# Mutations in a minibinder against a Streptomyces single-stranded DNA-binding protein

The target is a single-stranded DNA-binding protein from Streptomyces.

Target sequence: MVGETVVTVVGNLTDDPEIRTTPSGDAVTHFTVASTPRTFDRQSNEWRDADTLFLRCSAWRQTAEHVARSLARGTRVIVQGRLHQRTYENKEGEKRTVIELEALEVGPSLRYADAAVGRISHSGAPGGTLFDTASSTPDETRGDLDGEKSAPRSPTHPF

Starting binder sequence: GDELLVKIVIRMYRENPKDMISYIWYLGEEYKDDIELLEKILEAMKKEGMDKGYIKYFKQDLEKAKRYAEAKKQ

Structure prediction before any mutation:
């Protein structure tokens, strides 16, 4: 893709992300990040909070599942994603413009907290009857090179 | 008003179905304090025969709003 606008936002989740499923069967989760920058006030020689940015975010498929299982209201997160502008109408018929961030990467911020990285079994894909009977998982092959190359598996599986 | 929004939701489904997930997400957040309106929207989605995934999604928004309202009574 070319010409996309990619930004990174750091802030706190305003609510617990909940996993949802679209009609096409894709996992999705929506969450809002509250980002409050600080500015230096030269008159007071102190740092102070600027206005809070509330940015609506979406995450899809495997990322959505990990977000919903890992992050909660108040968690400080780092989200990198593509900006989209959307419009909708409210009950007064007024058009509203919303900026939404489609997440490419999401992680907890470690500025003020520890995190434990857990590995999640991909039970839907390899545990299905078809995949179980393909005892030869790929070897790789083919297996698909699908989500099995998700971060936890790729970096840690070589053996 | 309420009845206008119901008409807008149905129009969005018919004309821009690929935007529906974002749209019903925004409505669920904007009107989370208006359970009666959310119920009207859900019933309209069912009556229109919308895909079950949209109905399920919006049911989750409605249930979240009900949990929030119930917690306030405590």
């Amino acid at each position: 893709m070319v010409g996309e606008t990619v930004v990174t936002v750091v802030g706190n989740l305003t609510d617990d992300p909940e996993i949802r499923t679209t009609p096409s069967g894709d996992a999705v989760t929506h969450f809002t990040v509250a980002s409050t920058p600080r500015t230096f006030d030269r008159q007071s020689n102190e740092w102070r909070d600027a206005d809070t940015l509330f940015l609506r975010c979406s995450a899809w498929r495997q990322t959505a599942e990990h977000v919903a299982r890992s992050l909660a209201r108040g968690t400080r997160v780092i989200v990198q994603g593509r900006l989209h502008q959307r419009t909708y109408e409210n009950k007064e018929g007024e058009k509203r413009t919303v900026i939404e961030l489609e997440a490419l990467e999401v992680g907890p911020s470690l500025r003020y907290a520890d995190a434990a990285v857990g590995r999640i079994s991909h039970s839907g894909a390899p545990g299905g009857t078809l995949f179980d009977t393909a005892s030869s998982t790929p070897d790789e092959t083919r297996g698909d090179l699908d989500g099995e190359k998700s971060a936890p598996r790729s970096p840690t599986h070589p053996f | 008003g309420d009845e206008l929004l119901v008409k807008i939701v149905i129009r969005m489904y018919r004309e821009n179905p690929k935007d529906m997930i974002s749209y019903i997400w925004y409505l669920g957040e904007e009107y989370k304090d208006d359970i009666e309106l959310l119920e009207k929207i859900l019933e309209a989605m069912k009556k229109e025969g919308m895909d079950k995934g949209y109905i399920k999604y919006f049911k989750q928004d409605l249930e979240k709003a009900k949990r929030y309202a119930e917690a306030k009574k405590q």

Every verdict on binding here is computed from a predicted structure, and nothing is measured.

1. Plainly put, does K64Y help or harm predicted binding? Neither, really. On binder helix 4, K64 forms a salt bridge with target D15, whereas tyrosine rests against target E18. The new packing may offset the lost charge pair. The starting design remains the reference, meaning the best design so far, on which each trial is built.

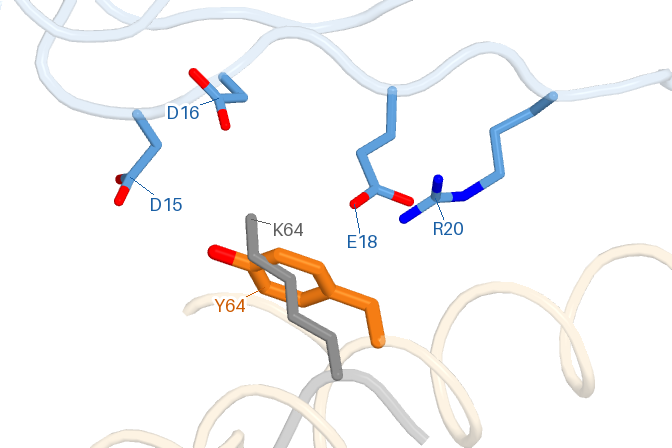
K64Y near target D15, E18 and R20, with the old side chain gray, the new one orange and target residues blue. Throughout, dashed lines are the polar contacts of just the one model drawn; the text goes by what most predictions agree on, which may be fewer bonds.

2. Does Y26A strengthen the binder's hold on the target? No, predicted binding gets weaker. From helix 2, binder Y26 touches target R56, R86, Y88 and V98 and hydrogen-bonds to E100. Alanine reaches only Y88, so it probably leaves too much of this strand surface uncovered. The reference keeps Y26.

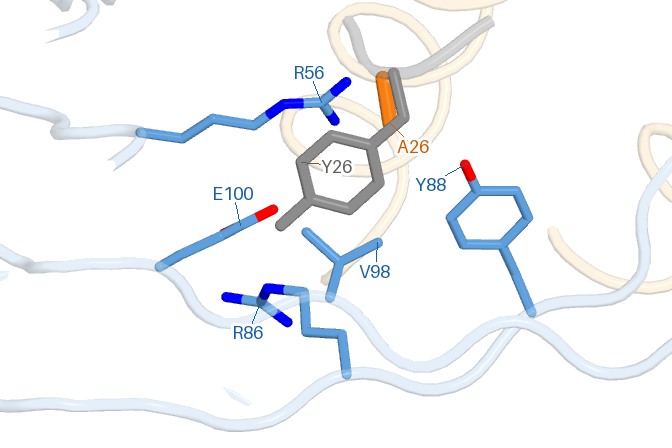
Y26A with target R56, R86, Y88, V98 and E100.

3. What does I21T/Y26I/E29T do to the modelled strength of the complex? Nothing notable. Along helix 2, binder residue 21 moves from target T22 and P23 to H30, and residue 29 trades its salt bridge with target R56 for a hydrogen bond. Binder I26 retains target R56 and Y88, so it may replace tyrosine better than alanine does, though the other mutations could be compensating. The reference stands.

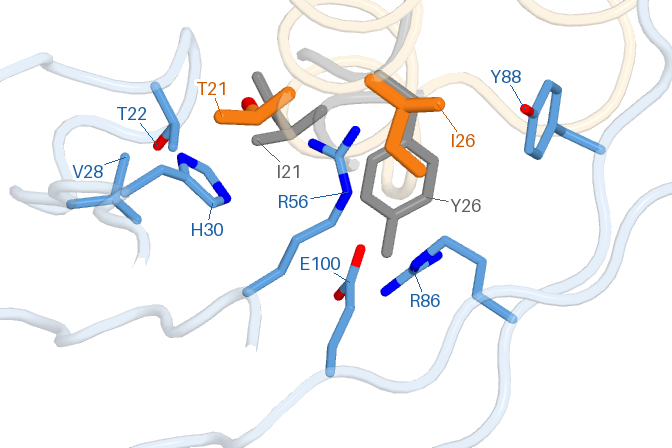
Y26I and I21T with target T22, H30, R56 and Y88.

4. Is the interaction likely to be reinforced by Y23T? No, it is predicted to be undermined. Binder Y23, on helix 2, lies against target Y88 and hydrogen-bonds to the backbone of E89. Threonine hardly reaches Y88. Trial 3 loses the same hydrogen bond at no net cost, which points to lost ring packing as the cause. The reference keeps Y23.

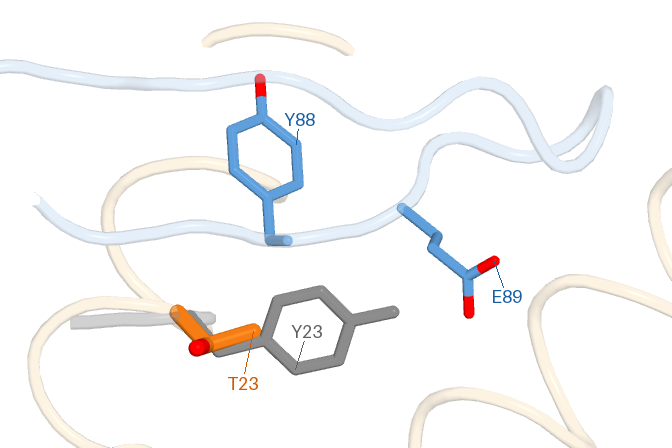
Y23T beside target Y88 and E89.

5. Does Y31W/L37F/K64F improve recognition of the target? No, predicted recognition worsens greatly. In the reference, binder Y31 on helix 2 packs against target K91 and bonds to its backbone, L37 on helix 3 grazes that lysine, and K64 pairs with target D15. The variant cannot be placed reliably, so contacts cannot show which mutation is responsible. None is kept.

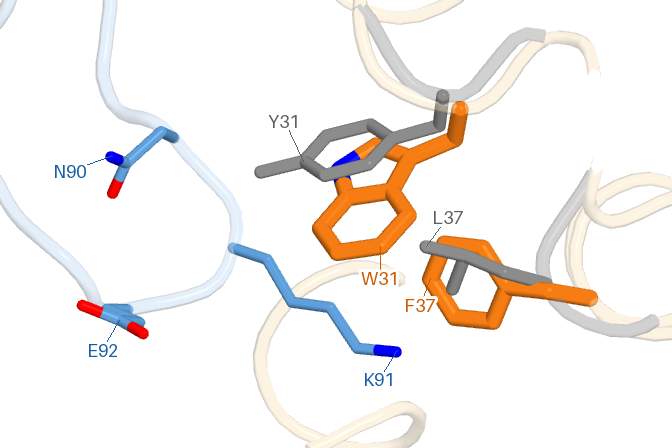
Y31W and L37F with target N90, K91 and E92.

6. What happens to affinity when K64R is introduced? Predicted affinity holds steady. Arginine preserves the positive charge but loses the salt bridge to target D15 and sits near the likewise positive target R20. Together with trial 1, this suggests that the bridge contributes little. The reference is unchanged.

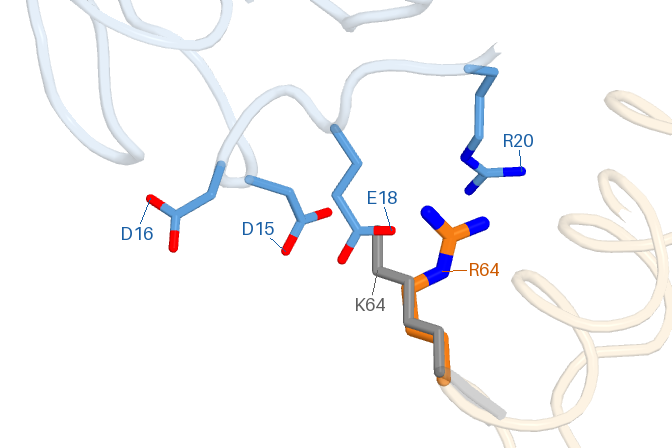
K64R near target D15, E18 and R20.

7. Does Y31R help or harm binding? It helps, according to the prediction. Arginine gives up tyrosine's packing and backbone bond with target K91, and only brushes N90 and K91. Elsewhere, binder D2 gains a salt bridge to target K91, L4 meets target E92, and S22 bonds to target H30, while some contacts with target R86 and E89 disappear. The benefit may come from this wider adjustment. Y31R enters the reference.

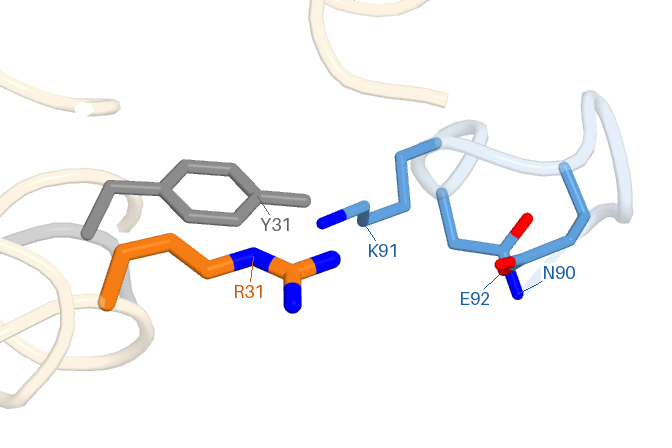
Y31R beside target N90, K91 and E92.

8. Does L4I/D51A/Y54W tighten the binder's hold? No, predicted binding gets much weaker. On helix 1, binder residue 4 leaves target E92 and just skims E89. In the loop before helix 4, binder A51 loses target P23, while W54 on that helix still touches the proline. Hydrogen bonds from binder S22 and Y57 also vanish, suggesting a shifted fit that cannot be assigned to one mutation. The reference stays.

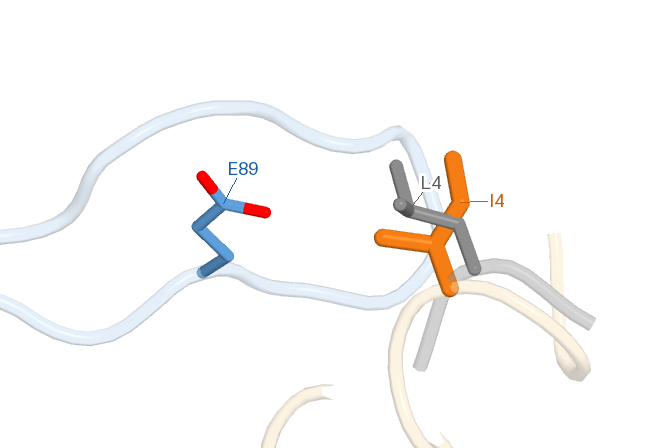
L4I near target E89, with the old binder laid onto the new pose.

9. What does L4D/Y23K/D51K do to the strength of the complex? It weakens the modelled complex sharply. Binder L4, Y23 and D51 lie against target E92, Y88 and P23, respectively, and the variant has no dependable placement to compare. An acid facing E92 and the loss of a ring against Y88 are plausible but unseparated liabilities. All three mutations are dropped.

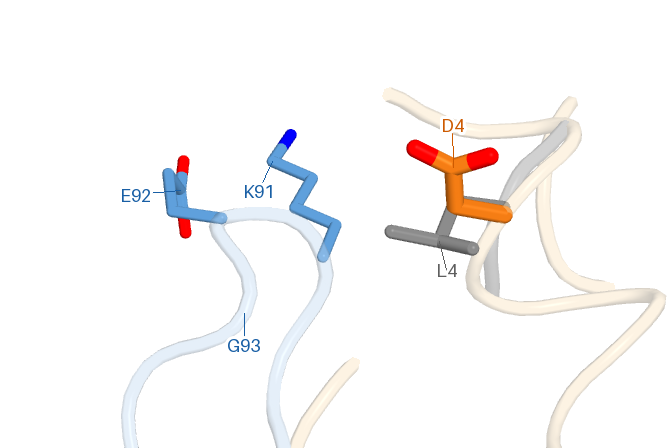
L4D with target K91, E92 and G93.

10. Is D51H likely to reinforce the interaction? No, it is expected to undermine it. Aspartate and histidine at this binder loop position both rest on target P23, so the contacts do not explain the decline. The reference keeps D51.

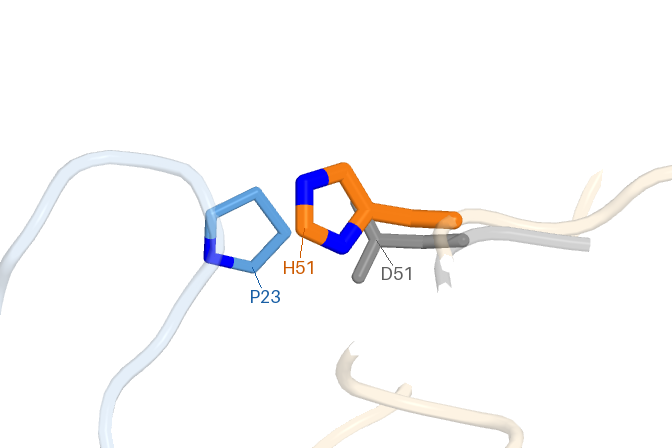
D51H beside target P23.

11. Does L5M/R31Y/G53N confer better recognition of the target? Yes, predicted recognition improves. On helix 1, the longer, flexible M5 adds target N90 to leucine's contact with K91. Restored binder Y31 regains its packing and backbone bond with target K91, while binder D2 loses its salt bridge there. Binder N53, on helix 4, lightly touches target T21, where glycine had no stable partner. No mutation earns individual credit, and all three enter the reference.

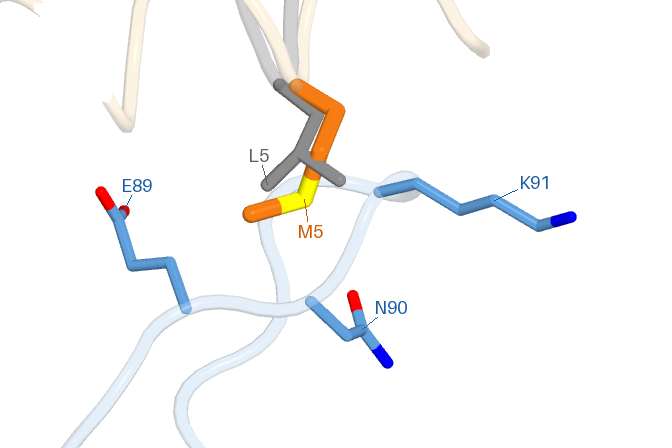
L5M with target E89, N90 and K91.

12. What happens to affinity with L4R/I21V/Y23F? Computed affinity falls. Binder R4 keeps target E92, adds K91 and G93, and bonds to the K91 backbone. Binder V21 still meets target T22 and V28, and F23 still meets target Y88. The contacts offer no clear cause, and show that touching more residues need not improve a design. The reference stands.

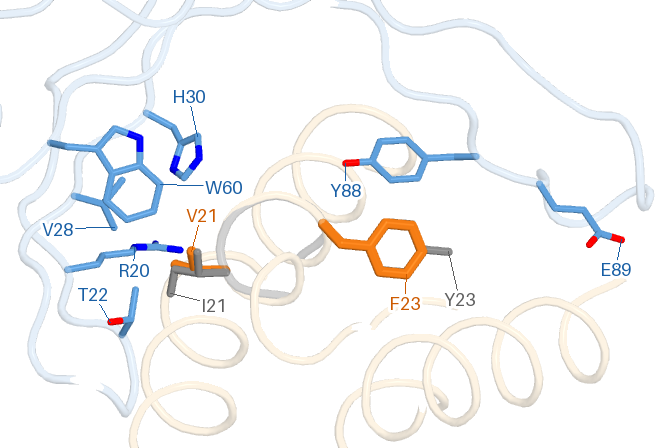
I21V and Y23F with target T22, V28 and Y88.

13. On the present reference, does D51H help or harm? It helps predicted binding. Binder D51 now only grazes target P23, whereas the histidine ring settles against it, and binder N53 gains a hydrogen bond to the target T21 backbone. N53 is absent in trial 10, which may explain the opposite outcome, although positions 5 and 31 also differ. D51H is carried forward.

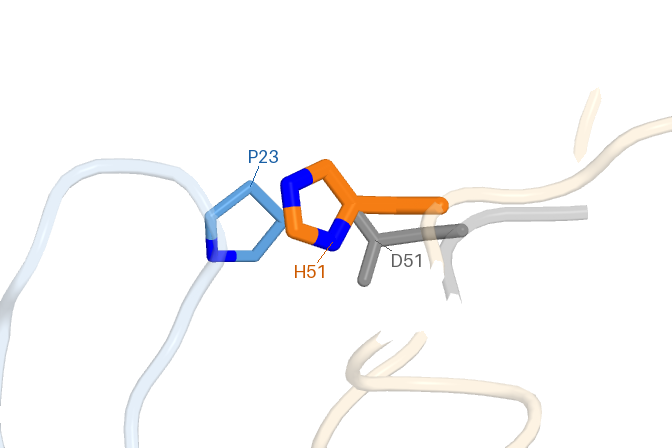
D51H with target P23.

14. Does Y57I strengthen the binder's grip? No, predicted binding gets far weaker. On helix 4, binder Y57 lies against target R20 and T21 and bonds to the T21 backbone. Isoleucine, shorter and lacking a hydroxyl, retains only R20. Contacts along binder helix 2 also rearrange, so the tyrosine may help seat the whole binder. The reference keeps Y57.

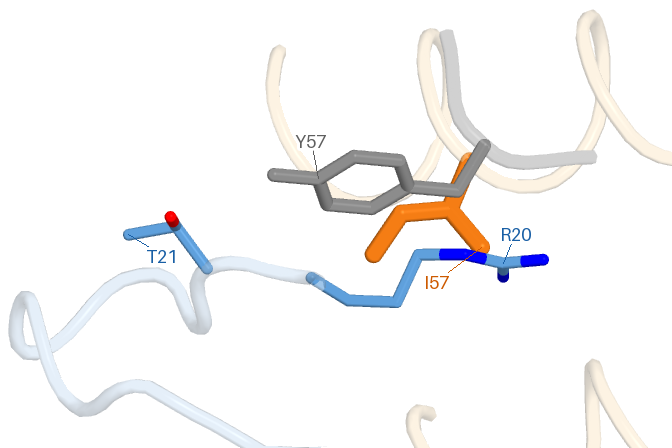
Y57I beside target R20 and T21.

15. What does I21E/Y26F/D61N do to the complex? It greatly reduces its predicted strength. Binder E21 keeps target T22 and V28 but brings a charge to a partly nonpolar patch. Binder F26 holds target Y88 and V98 but loses R56, and neutral N61 forfeits the salt bridge to target R20. Each could contribute, and none is kept.

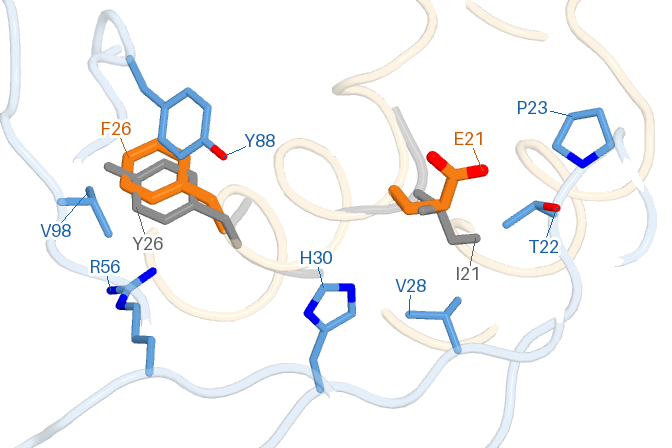
I21E and Y26F with target T22, V28, R56, Y88 and V98.

16. Is the interaction likely to be reinforced by W25E/H51W/Q60Y? No, it is predicted to be badly undermined. Binder W25, on helix 2, covers target H30, F31 and R56; glutamate loses F31 but bonds to H30 and forms salt bridges with R20 and R56. Binder W51 spreads from target P23 onto T21 and T22, and Y60 firms up a faint contact with target E18. Charge pairs may be a poor substitute for the broad ring of W25, though that mutation is not isolated. The reference stays.

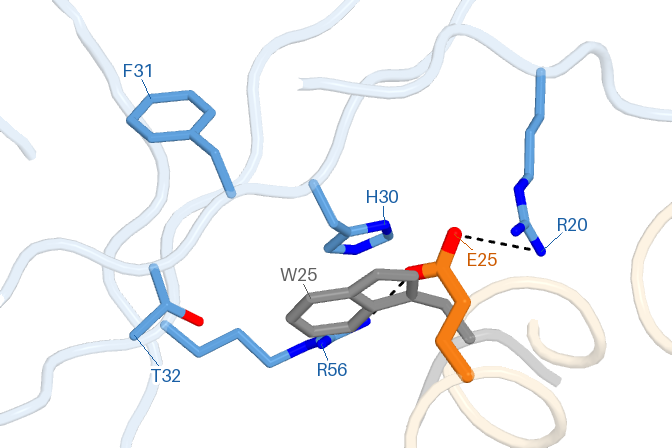
W25E with target R20, H30, F31 and R56.

17. Does I8Y improve recognition of the target? No, predicted recognition is essentially unaffected. On helix 1, tyrosine keeps isoleucine's contact with target E89, bonds to its backbone and reaches Y88. However, binder L4 loses target E92 and binder Y31 loses its bond to target K91, so gains and losses may cancel. The reference keeps I8.

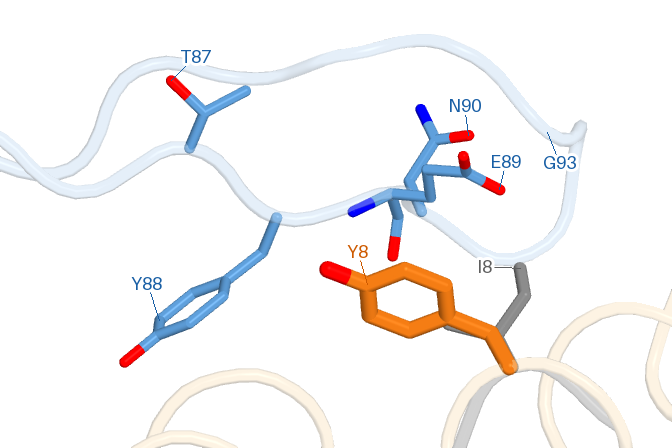
I8Y beside target Y88, E89 and N90.

18. What happens to affinity when D61L is introduced? Predicted affinity falls. Binder D61, on helix 4, forms a salt bridge with target R20, while leucine finds no lasting partner. Binder K64 regains its bridge to target D15, apparently without making up the loss. The reference keeps D61.

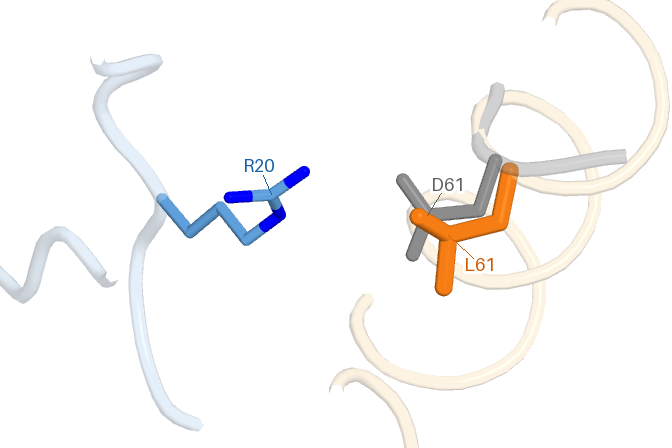
D61L beside target R20.

The best design overall comes from trial 13 and carries L5M/D51H/G53N relative to the start. It ranks far above the starting design, and its interface is predicted with confidence.

Final binder sequence: GDELMVKIVIRMYRENPKDMISYIWYLGEEYKDDIELLEKILEAMKKEGMHKNYIKYFKQDLEKAKRYAEAKKQ

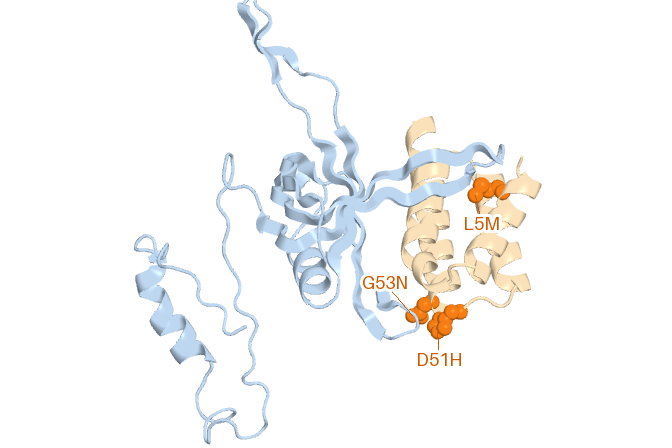
The final complex, with the target pale blue, the binder pale orange and side chains that differ from the start as orange spheres.

Against this target, the predictions favor large binder side chains lying across the strands: Y23 on target Y88, Y26 on target R56, Y88 and V98, and Y57 on target R20 and T21. Shrinking any of these alone is unfavorable, though isoleucine at 26 is tolerated in one combination. They also favor an acid at binder position 61, facing target R20. Support for aromatic W25 over target H30, F31 and R56, and for nonpolar I21 by target T22 and V28, comes only from combined mutations.

Toward the target's loops, the favored binder places M5 and Y31 against target K91, H51 against target P23, and N53 within hydrogen-bonding reach of the target T21 backbone. These are best treated as a set, since histidine's benefit depends on its background and arginine at 31 outranks tyrosine in the starting design. Binder positions 8 and 64 tolerate the single mutations tried. The predictions argue against trimming the central aromatic residues, removing the charge at 61, or giving up established packing merely to add contacts.